The target was a thiol-disulfide isomerase from Tsukamurella, or possibly one domain of it. The site combined a helix, several strands and adjoining loops, and the binder was a 124-residue nanobody. All structures and binding effects were computed rather than measured.

Target sequence: MAVITLLTREGCGMCARAHDELTALRAEVPFDYEQVDVDAPGNTELRGEYGDMLPVVLLDGSTHSYWEVDVRRLRADLAT

Starting nanobody: QVQLVESGGGLVQAGGSLRLSCAASGRTDSIPSDGWFRQAPGKEREFVAAINYILNRPYYADSVKGRFTISRDNAKNTVYLQMNSLKPEDTAVYYCAASILFGSVRTAEGYDYWGQGTQVTVSS

Modelled complex:
């Protein structure tokens, strides 16, 4: 099963919107879903790599989109 | 120029284990996803496992989940695939792949760099 990871930060309105979109998509297409806070202890390298582009959607660990959820493209990629 | 060199393949009886290594040299990018693919004769190259080593998250094909473990030694720039409970169906040439910027780690066409392959043969 594919794994979707949402990289996020506290107080990020765009991140909250991305979470809502992914939650809605998950009702239609099965995937494992996790959220990772780039500011959590131990995530310094993660914050350095991704922290300026939040929200970031990773599909199985590879960047799928920055700033937003590309729902149409993600649905297509999950169907394969 | 990035060079990927696989090692650790060989012949093993069903139920056995092998550990594959993929040593990278000349890498100048920081793209954090490396993977393993395999190809049996007459079949398409298929995804086995990938790791995002900044997120420190592994990803597996369903056919190997629970039996195979991907890991990375960042200091040695080396990715490993520990293969346990091997089956004849796991017989293939195994390739490491590196540096997928965007797209699905399950799709071979997105990776920039590939090793030459190492043969794994699982006898019954």
């Amino acid at each position: 099963m594919a794994v979707i990871t949402l990289l996020t930060r506290e107080g990020c309105g765009m991140c909250a919107r991305a979470h809502d979109e992914l939650t809605a998509l998950r009702a239609e297409v099965p995937f494992d879903y996790e959220q990772v806070d780039v500011d959590a202890p131990g995530n310094t390298e993660l914050r350095g790599e991704y922290g300026d582009m939040l929200p970031v959607v990773l599909l199985d660990g590879s960047t799928h989109s920055y700033w937003e959820v590309d729902v149409r493209r993600l649905r297509a990629d999950l169907a394969t | 120029q990035v060079q990927l060199v696989e090692s650790g393949g060989g012949l093993v009886q069903a139920g056995g284990s092998l550990r594959l290594s993929c040593a990278a040299s000349g890498r100048t990018d920081s793209i954090p996803s490396d993977g393993w693919f395999r190809q049996a004769p007459g079949k398409e190259r298929e995804f086995v496992a990938a790791i995002n080593y900044i997120l420190n998250r592994p990803y597996y094909a369903d056919s190997v989940k629970g039996r195979f473990t991907i890991s990375r030694d960042n200091a040695k720039n080396t990715v490993y695939l520990q293969m346990n409970s091997l089956k004849p169906e796991d017989t293939a040439v195994y390739y490491c792949a590196a540096s997928i910027l965007f797209g699905s780690v399950r799709t071979a066409e997105g990776y920039d760099y590939w090793g030459q392959g190492t043969q794994v043969t699982v006898s019954s």

Numbering ran sequentially along each chain, without an antibody scheme. At the start, CDR2 reached from target E45, L46, E49 and Y50 on the helix to target V3 and E34 on the strands, while CDR3 lay along target D60 to T63. Every edit was made in the nanobody, on the best design so far, called the parent.

The first design was I54T/I100V/F102A. I54 had rested on target E45, L46 and E49, I100 had grazed target S62, and F102 had leaned on target T63. All told, the variant was predicted to bind more weakly. It could not be placed reliably. Lost nonpolar surface was a possible cause, and the starting sequence remained the parent.

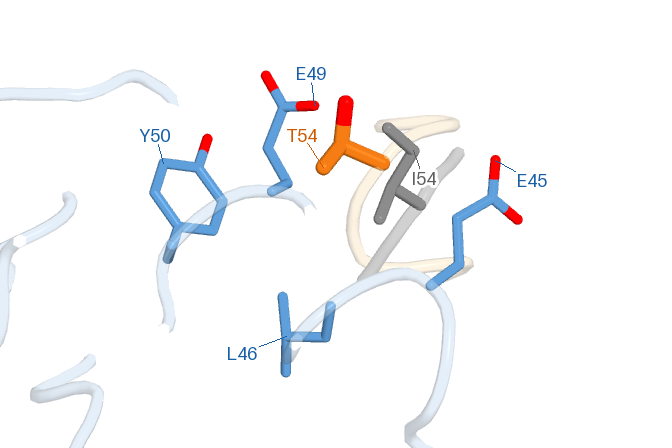
I54T near target E45, L46, E49 and Y50, with the old side chain gray, the new one orange and target residues blue. Here and below, any dashes link polar atoms that lie close in one sampled model; the text counts only contacts that most of the models share.

In N52H/I54L/S104N, N52 had hydrogen-bonded to target Y50 and the G61 backbone, I54 had sat on the helix, and S104 had brushed target L59. Predicted affinity showed a large improvement, and this design became the parent. H52 kept only the bond to target G61, L54 extended its packing to target Y50, and N104 stayed peripheral. The pose shifted, bringing L55, R57 and D62 against target L58, V3 and M1, respectively, while binder S33 and G103 lost hydrogen bonds. Better packing probably outweighed those losses, though no single edit could be credited.

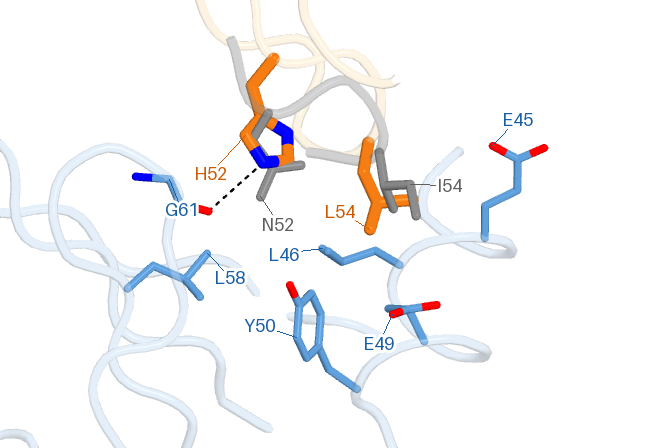
I54L and N52H with target E45, L46, E49, Y50, L58 and G61.

P32W/F102D replaced a CDR1 proline with no lasting target contact and a CDR3 phenylalanine that now only skimmed target G61 and S62. Once both edits were in the sequence, predicted affinity was higher, and they were carried forward. W32 lay against target E49, and D102 hydrogen-bonded to target S62 and T63, including the T63 backbone. A carboxylate suits hydroxyl and amide donors, and the large indole offered extra reach, so either edit may have helped.

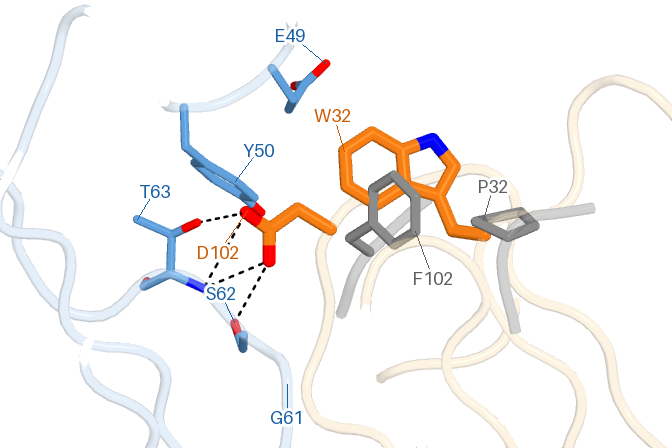
F102D and P32W with target E49, Y50, G61, S62 and T63.

W32Y/Y53F changed the tryptophan on target E49 and a CDR2 tyrosine that lacked a steady target partner. Modelled binding deteriorated, and the parent was kept. Y32 only grazed target E49, and F53 only grazed target E45. The smaller ring at 32 or the missing hydroxyl at 53 could have mattered, but this pair did not separate them.

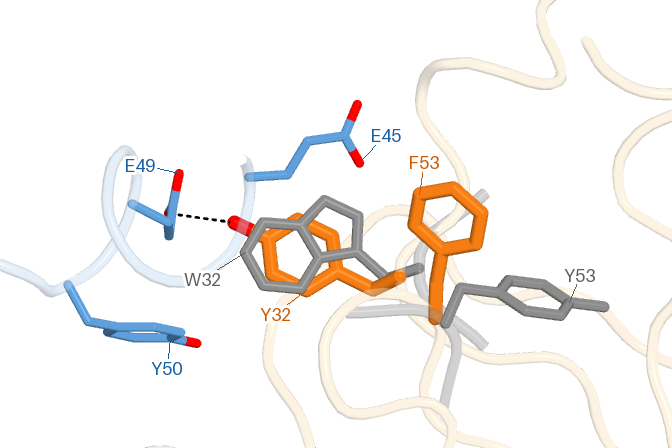
W32Y and Y53F with target E45, E49 and Y50.

Next came L54I/D102H, where L54 had packed against target E49 and D102 had bonded to target S62 and T63. Taken together, the edits appeared to strongly disfavor predicted binding and were dropped. No dependable pose emerged. Possible causes were the loss of the carboxylate and a poorer fit of branched isoleucine on the helix.

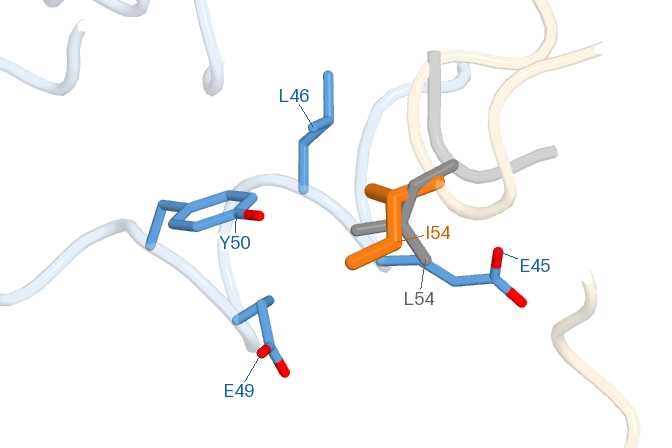
L54I with target E45, L46, E49 and Y50.

D34V altered a CDR1 aspartate that made no persistent contact with the target. The variant gave a predicted affinity gain and became the parent. V34 made no such contact either, so the interface contacts did not explain the result. An indirect effect on the nanobody's loops was conceivable.

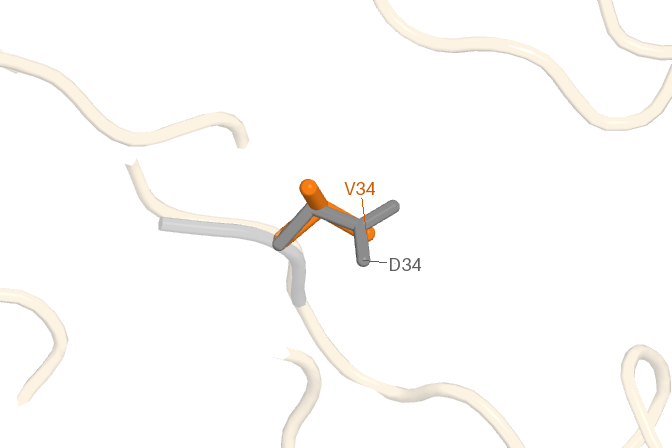
D34V, with no target residue close enough to be drawn.

G103D/R106Y edited CDR3, where G103 had skirted target D60 to S62, and R106 had formed a salt bridge with target D60 and a hydrogen bond to the target M1 backbone. Overall, the variant was predicted to bind more weakly and was set aside. Y106 still touched target D60 but made neither polar interaction, D103 remained marginal, and binder D62 lost its bond to target M1. New hydrogen bonds from binder D102 and N104 apparently did not offset a more negative loop beside an acidic target residue.

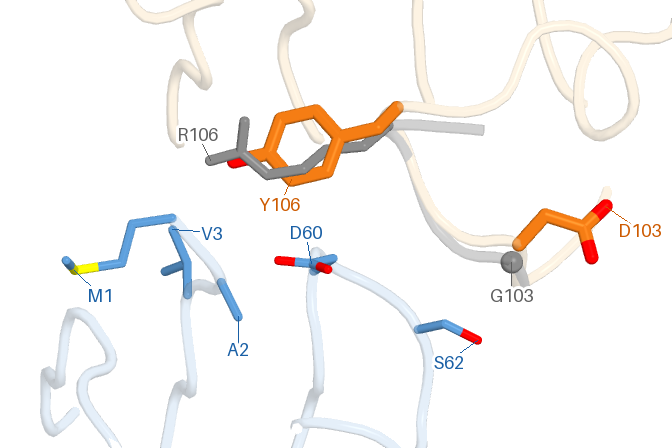
R106Y and G103D with target M1, A2, V3, D60 and S62.

Y59I replaced a CDR2 tyrosine that had lain on target V3 and D60 and hydrogen-bonded to the target G61 backbone. Computed affinity declined steeply from the parent, which was retained. I59 still packed against the same residues but could not form the bond, and binder R57 moved from target V3 to V36. This isolated edit suggested that packing alone was insufficient and that the tyrosine's well-placed hydroxyl mattered.

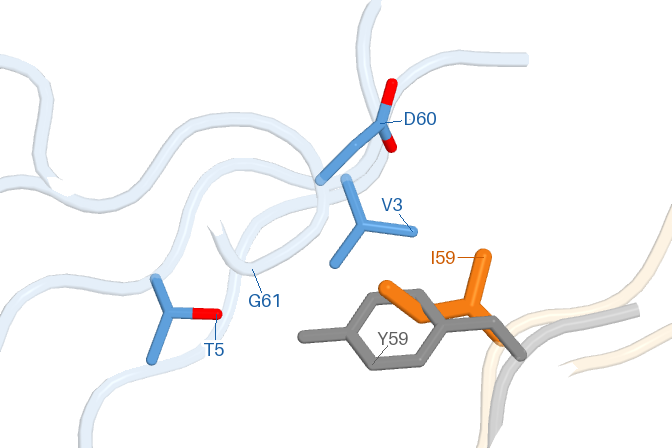
Y59I with target V3, T5, D60 and G61.

W32Y/D102S changed the ring on target E49 and the aspartate bonded to target S62 and T63. With these edits in place, expected affinity was lower, and neither was kept. Y32 hydrogen-bonded to target E49, and S102 to target G61, S62 and T63. The contacts alone did not explain the loss, although neutral serine may have bonded less strongly than charged aspartate.

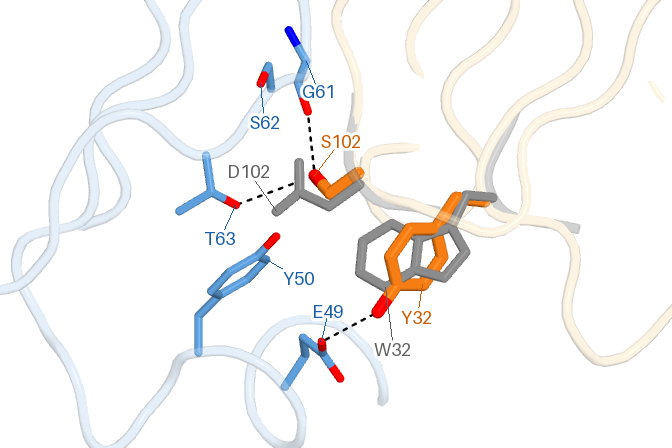
D102S and W32Y with target E49, Y50, G61, S62 and T63.

In L55V/D102L, L55 had nestled against target L46 and L58, while D102 had engaged target S62 and T63. Predicted binding deteriorated sharply, leaving the parent unchanged. V55 no longer reached target L58, and L102 held only a bond from its own backbone to target S62. Binder L54 gained packing on the helix, but probably too little to make up for shorter reach at 55 and lost polarity at 102.

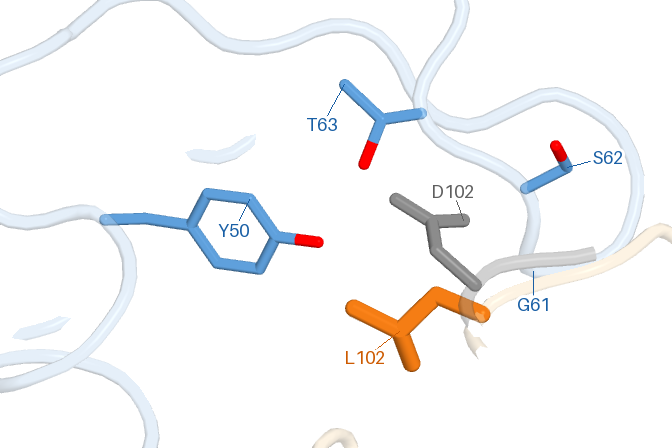
D102L with target Y50, G61, S62 and T63.

W32Y/D102L again altered the partners of target E49 and of target S62 and T63. As a pair, the edits appeared to disfavor modelled binding and were discarded. Y32 made only glancing contact with target E49, and L102 settled against that same glutamate. Leucine's inability to replace the aspartate's hydrogen bonds was a likely contributor.

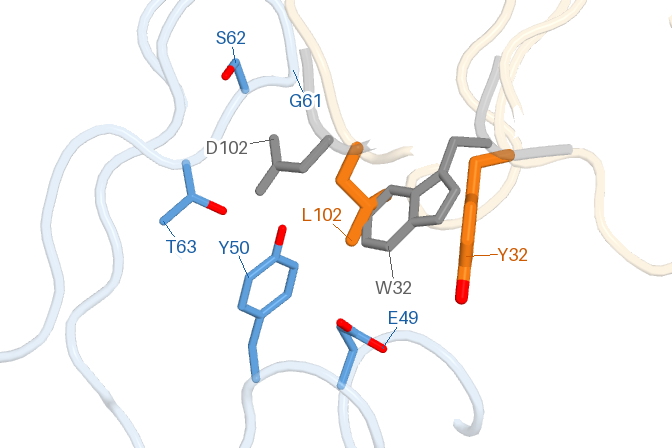
D102L and W32Y with target E49, Y50, G61, S62 and T63.

W32Y/G110S combined the ring exchange at target E49 with an edit to a CDR3 glycine that had no stable target contact. The variant showed predicted affinity parity, and the parent stood. Y32 brushed target E49, and S110 stayed off the interface. Unless S110 compensated, tyrosine at 32 cost little, which pointed to the accompanying edits in the earlier W32Y designs.

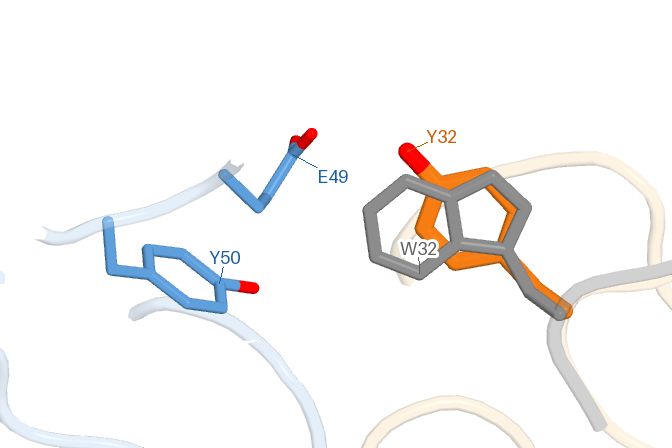
W32Y with target E49 and Y50.

In L101R/R106K, L101 had lacked a regular target partner, whereas R106 had engaged target D60 and the M1 backbone. On balance, the variant was predicted to bind more strongly and became the parent. K106 preserved both the salt bridge and the hydrogen bond, and R101 found no steady contact. The unchanged contacts left the gain unexplained, though added positive charge may have suited the acidic site.

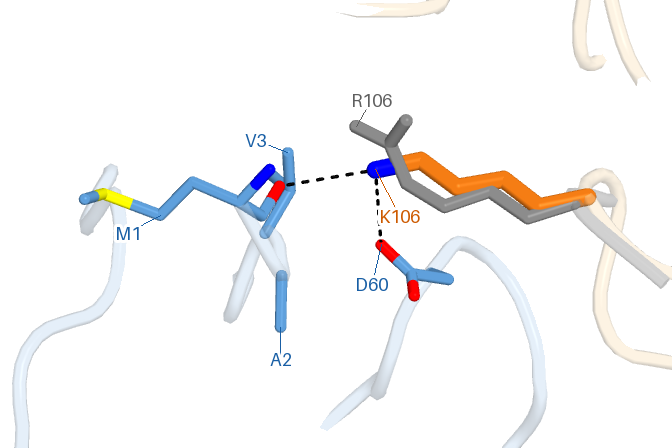
R106K with target M1, A2, V3 and D60.

Y59S/G103H replaced the tyrosine on target V3, D60 and G61 and the glycine skirting target D60 to S62. Predicted affinity fell far below that of the parent, which was kept. S59 lost steady contact with the target, H103 touched it only lightly, and binder R57 again left target V3. Given the Y59I result, removal of the tyrosine was the likelier cause.

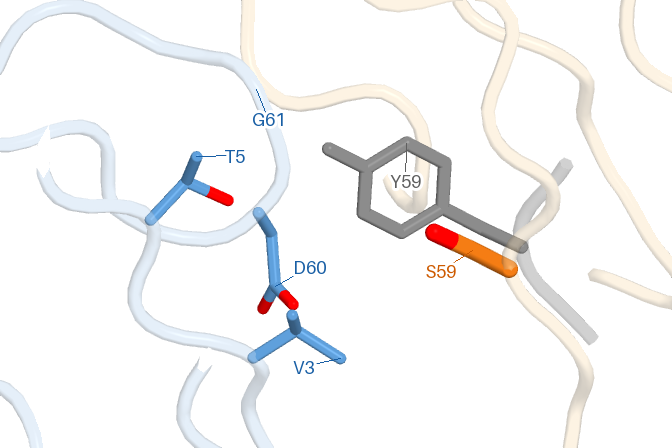
Y59S with target V3, T5, D60 and G61.

L55Y/Y59W/N104S changed the leucine on target L46 and L58, the tyrosine bonded to target G61, and an asparagine grazing target L59, D60 and S62. Once these edits were present, computed affinity was much lower, and they were dropped. The binding pose was uncertain. Larger rings may have crowded the CDR2 interface, and tryptophan lacked the tyrosine's hydroxyl.

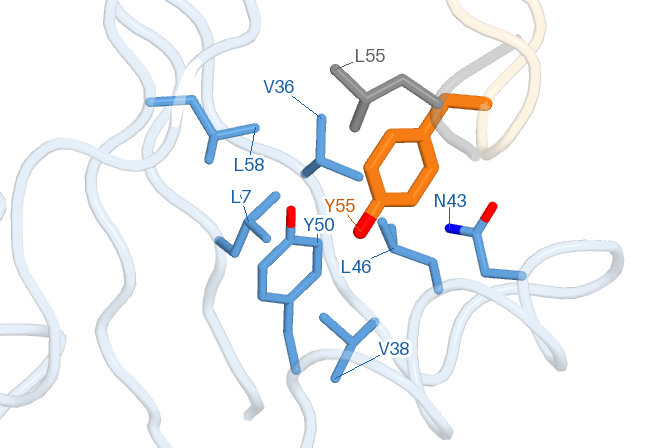
L55Y, laid onto the parent's pose, with target L7, V36, V38, N43, L46, Y50 and L58.

In L54T/D102Y, L54 had rested on target E45 and E49, and D102 had bonded to the side chain and backbone of target T63. Modelled binding deteriorated greatly, so the parent remained. T54 touched target E45 and L46, while Y102 lay against target E49 and Y50. As with leucine at 102, contact with the helix seemed a poor substitute for the hydrogen bonds, although the smaller residue at 54 may also have contributed.

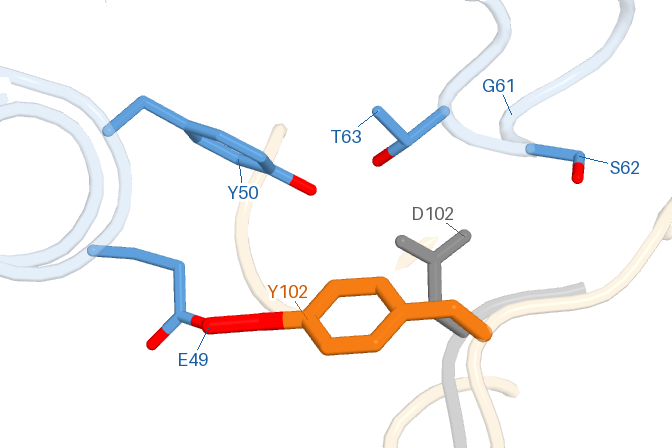
D102Y with target E49, Y50, G61, S62 and T63.

L54G/Y59R altered the leucine on target E45 and E49 and the tyrosine on target V3, D60 and G61. Together, the edits appeared to heavily disfavor predicted binding and were not adopted. No trustworthy pose was obtained. Glycine offered the helix no side chain, and flexible arginine probably could not stand in for the tyrosine.

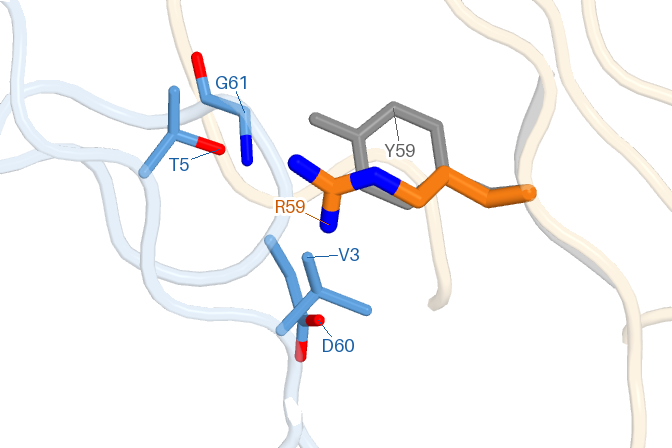
Y59R, laid onto the parent's pose, with target V3, T5, D60 and G61.

L54F/R57L changed the same helix-facing leucine and a CDR2 arginine that had touched target V3 and formed a salt bridge with target E34. The variant gave a predicted affinity loss and was set aside. F54 kept the helix contacts, but L57 only skimmed target T5, E34 and V36. Binder L55 traded target L46 for L7, and binder Y59 lost its bond to target G61. The missing salt bridge and the disturbance along CDR2 plausibly accounted for the decline.

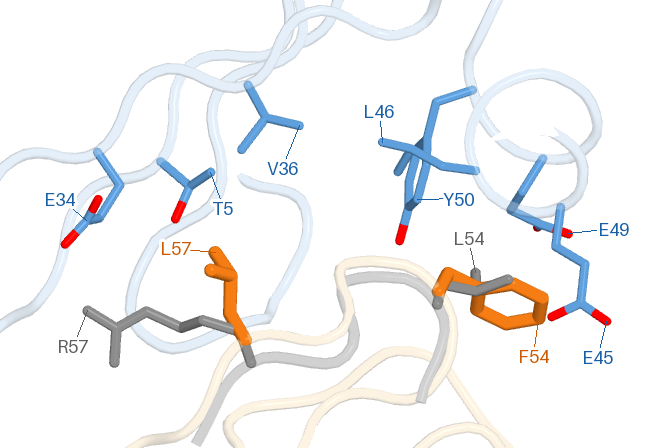
L54F and R57L with target T5, E34, V36, E45, L46, E49 and Y50.

The best design overall carried P32W/D34V/N52H/I54L/L101R/F102D/S104N/R106K. It was predicted to bind far better than the starting nanobody, with a confidently modelled interface.

Final sequence: QVQLVESGGGLVQAGGSLRLSCAASGRTDSIWSVGWFRQAPGKEREFVAAIHYLLNRPYYADSVKGRFTISRDNAKNTVYLQMNSLKPEDTAVYYCAASIRDGNVKTAEGYDYWGQGTQVTVSS

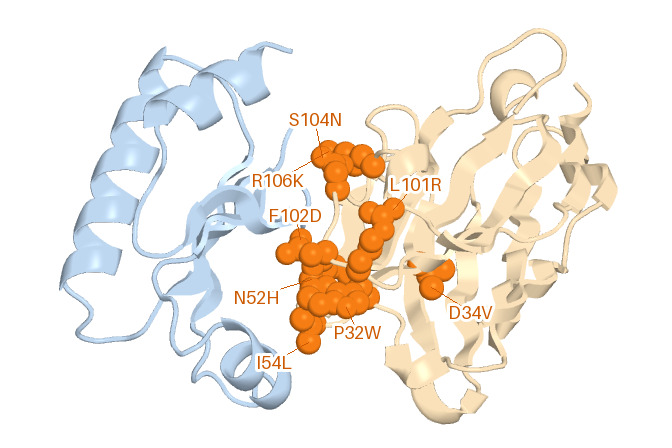
The whole final complex, with the target pale blue, the binder pale orange and side chains that differ from the start as orange spheres.

The predictions favored a binder that met target D60 to T63 with well-placed polar groups. The clearest case was binder Y59, which combined ring packing with a hydrogen bond to the target G61 backbone, also bonded by binder H52. Aspartate was preferred at 102, facing target T63: every design replacing it fared worse, although none changed it alone. Positive side chains were favored at 57 and 106, opposite target E34 and D60, and either lysine or arginine formed the salt bridge at 106.

Along the helix, the predictions favored leucines at binder 54 and 55, the latter long enough to span target L46 and L58, and an aromatic ring at 32 beside target E49. Valine at binder 34 helped without steady target contact. Changes to avoid, on this computed evidence, were replacing Y59 and, less certainly because the edits came in groups, removing the charges at 57, 102 or 106 or altering the size and shape of the CDR2 leucines.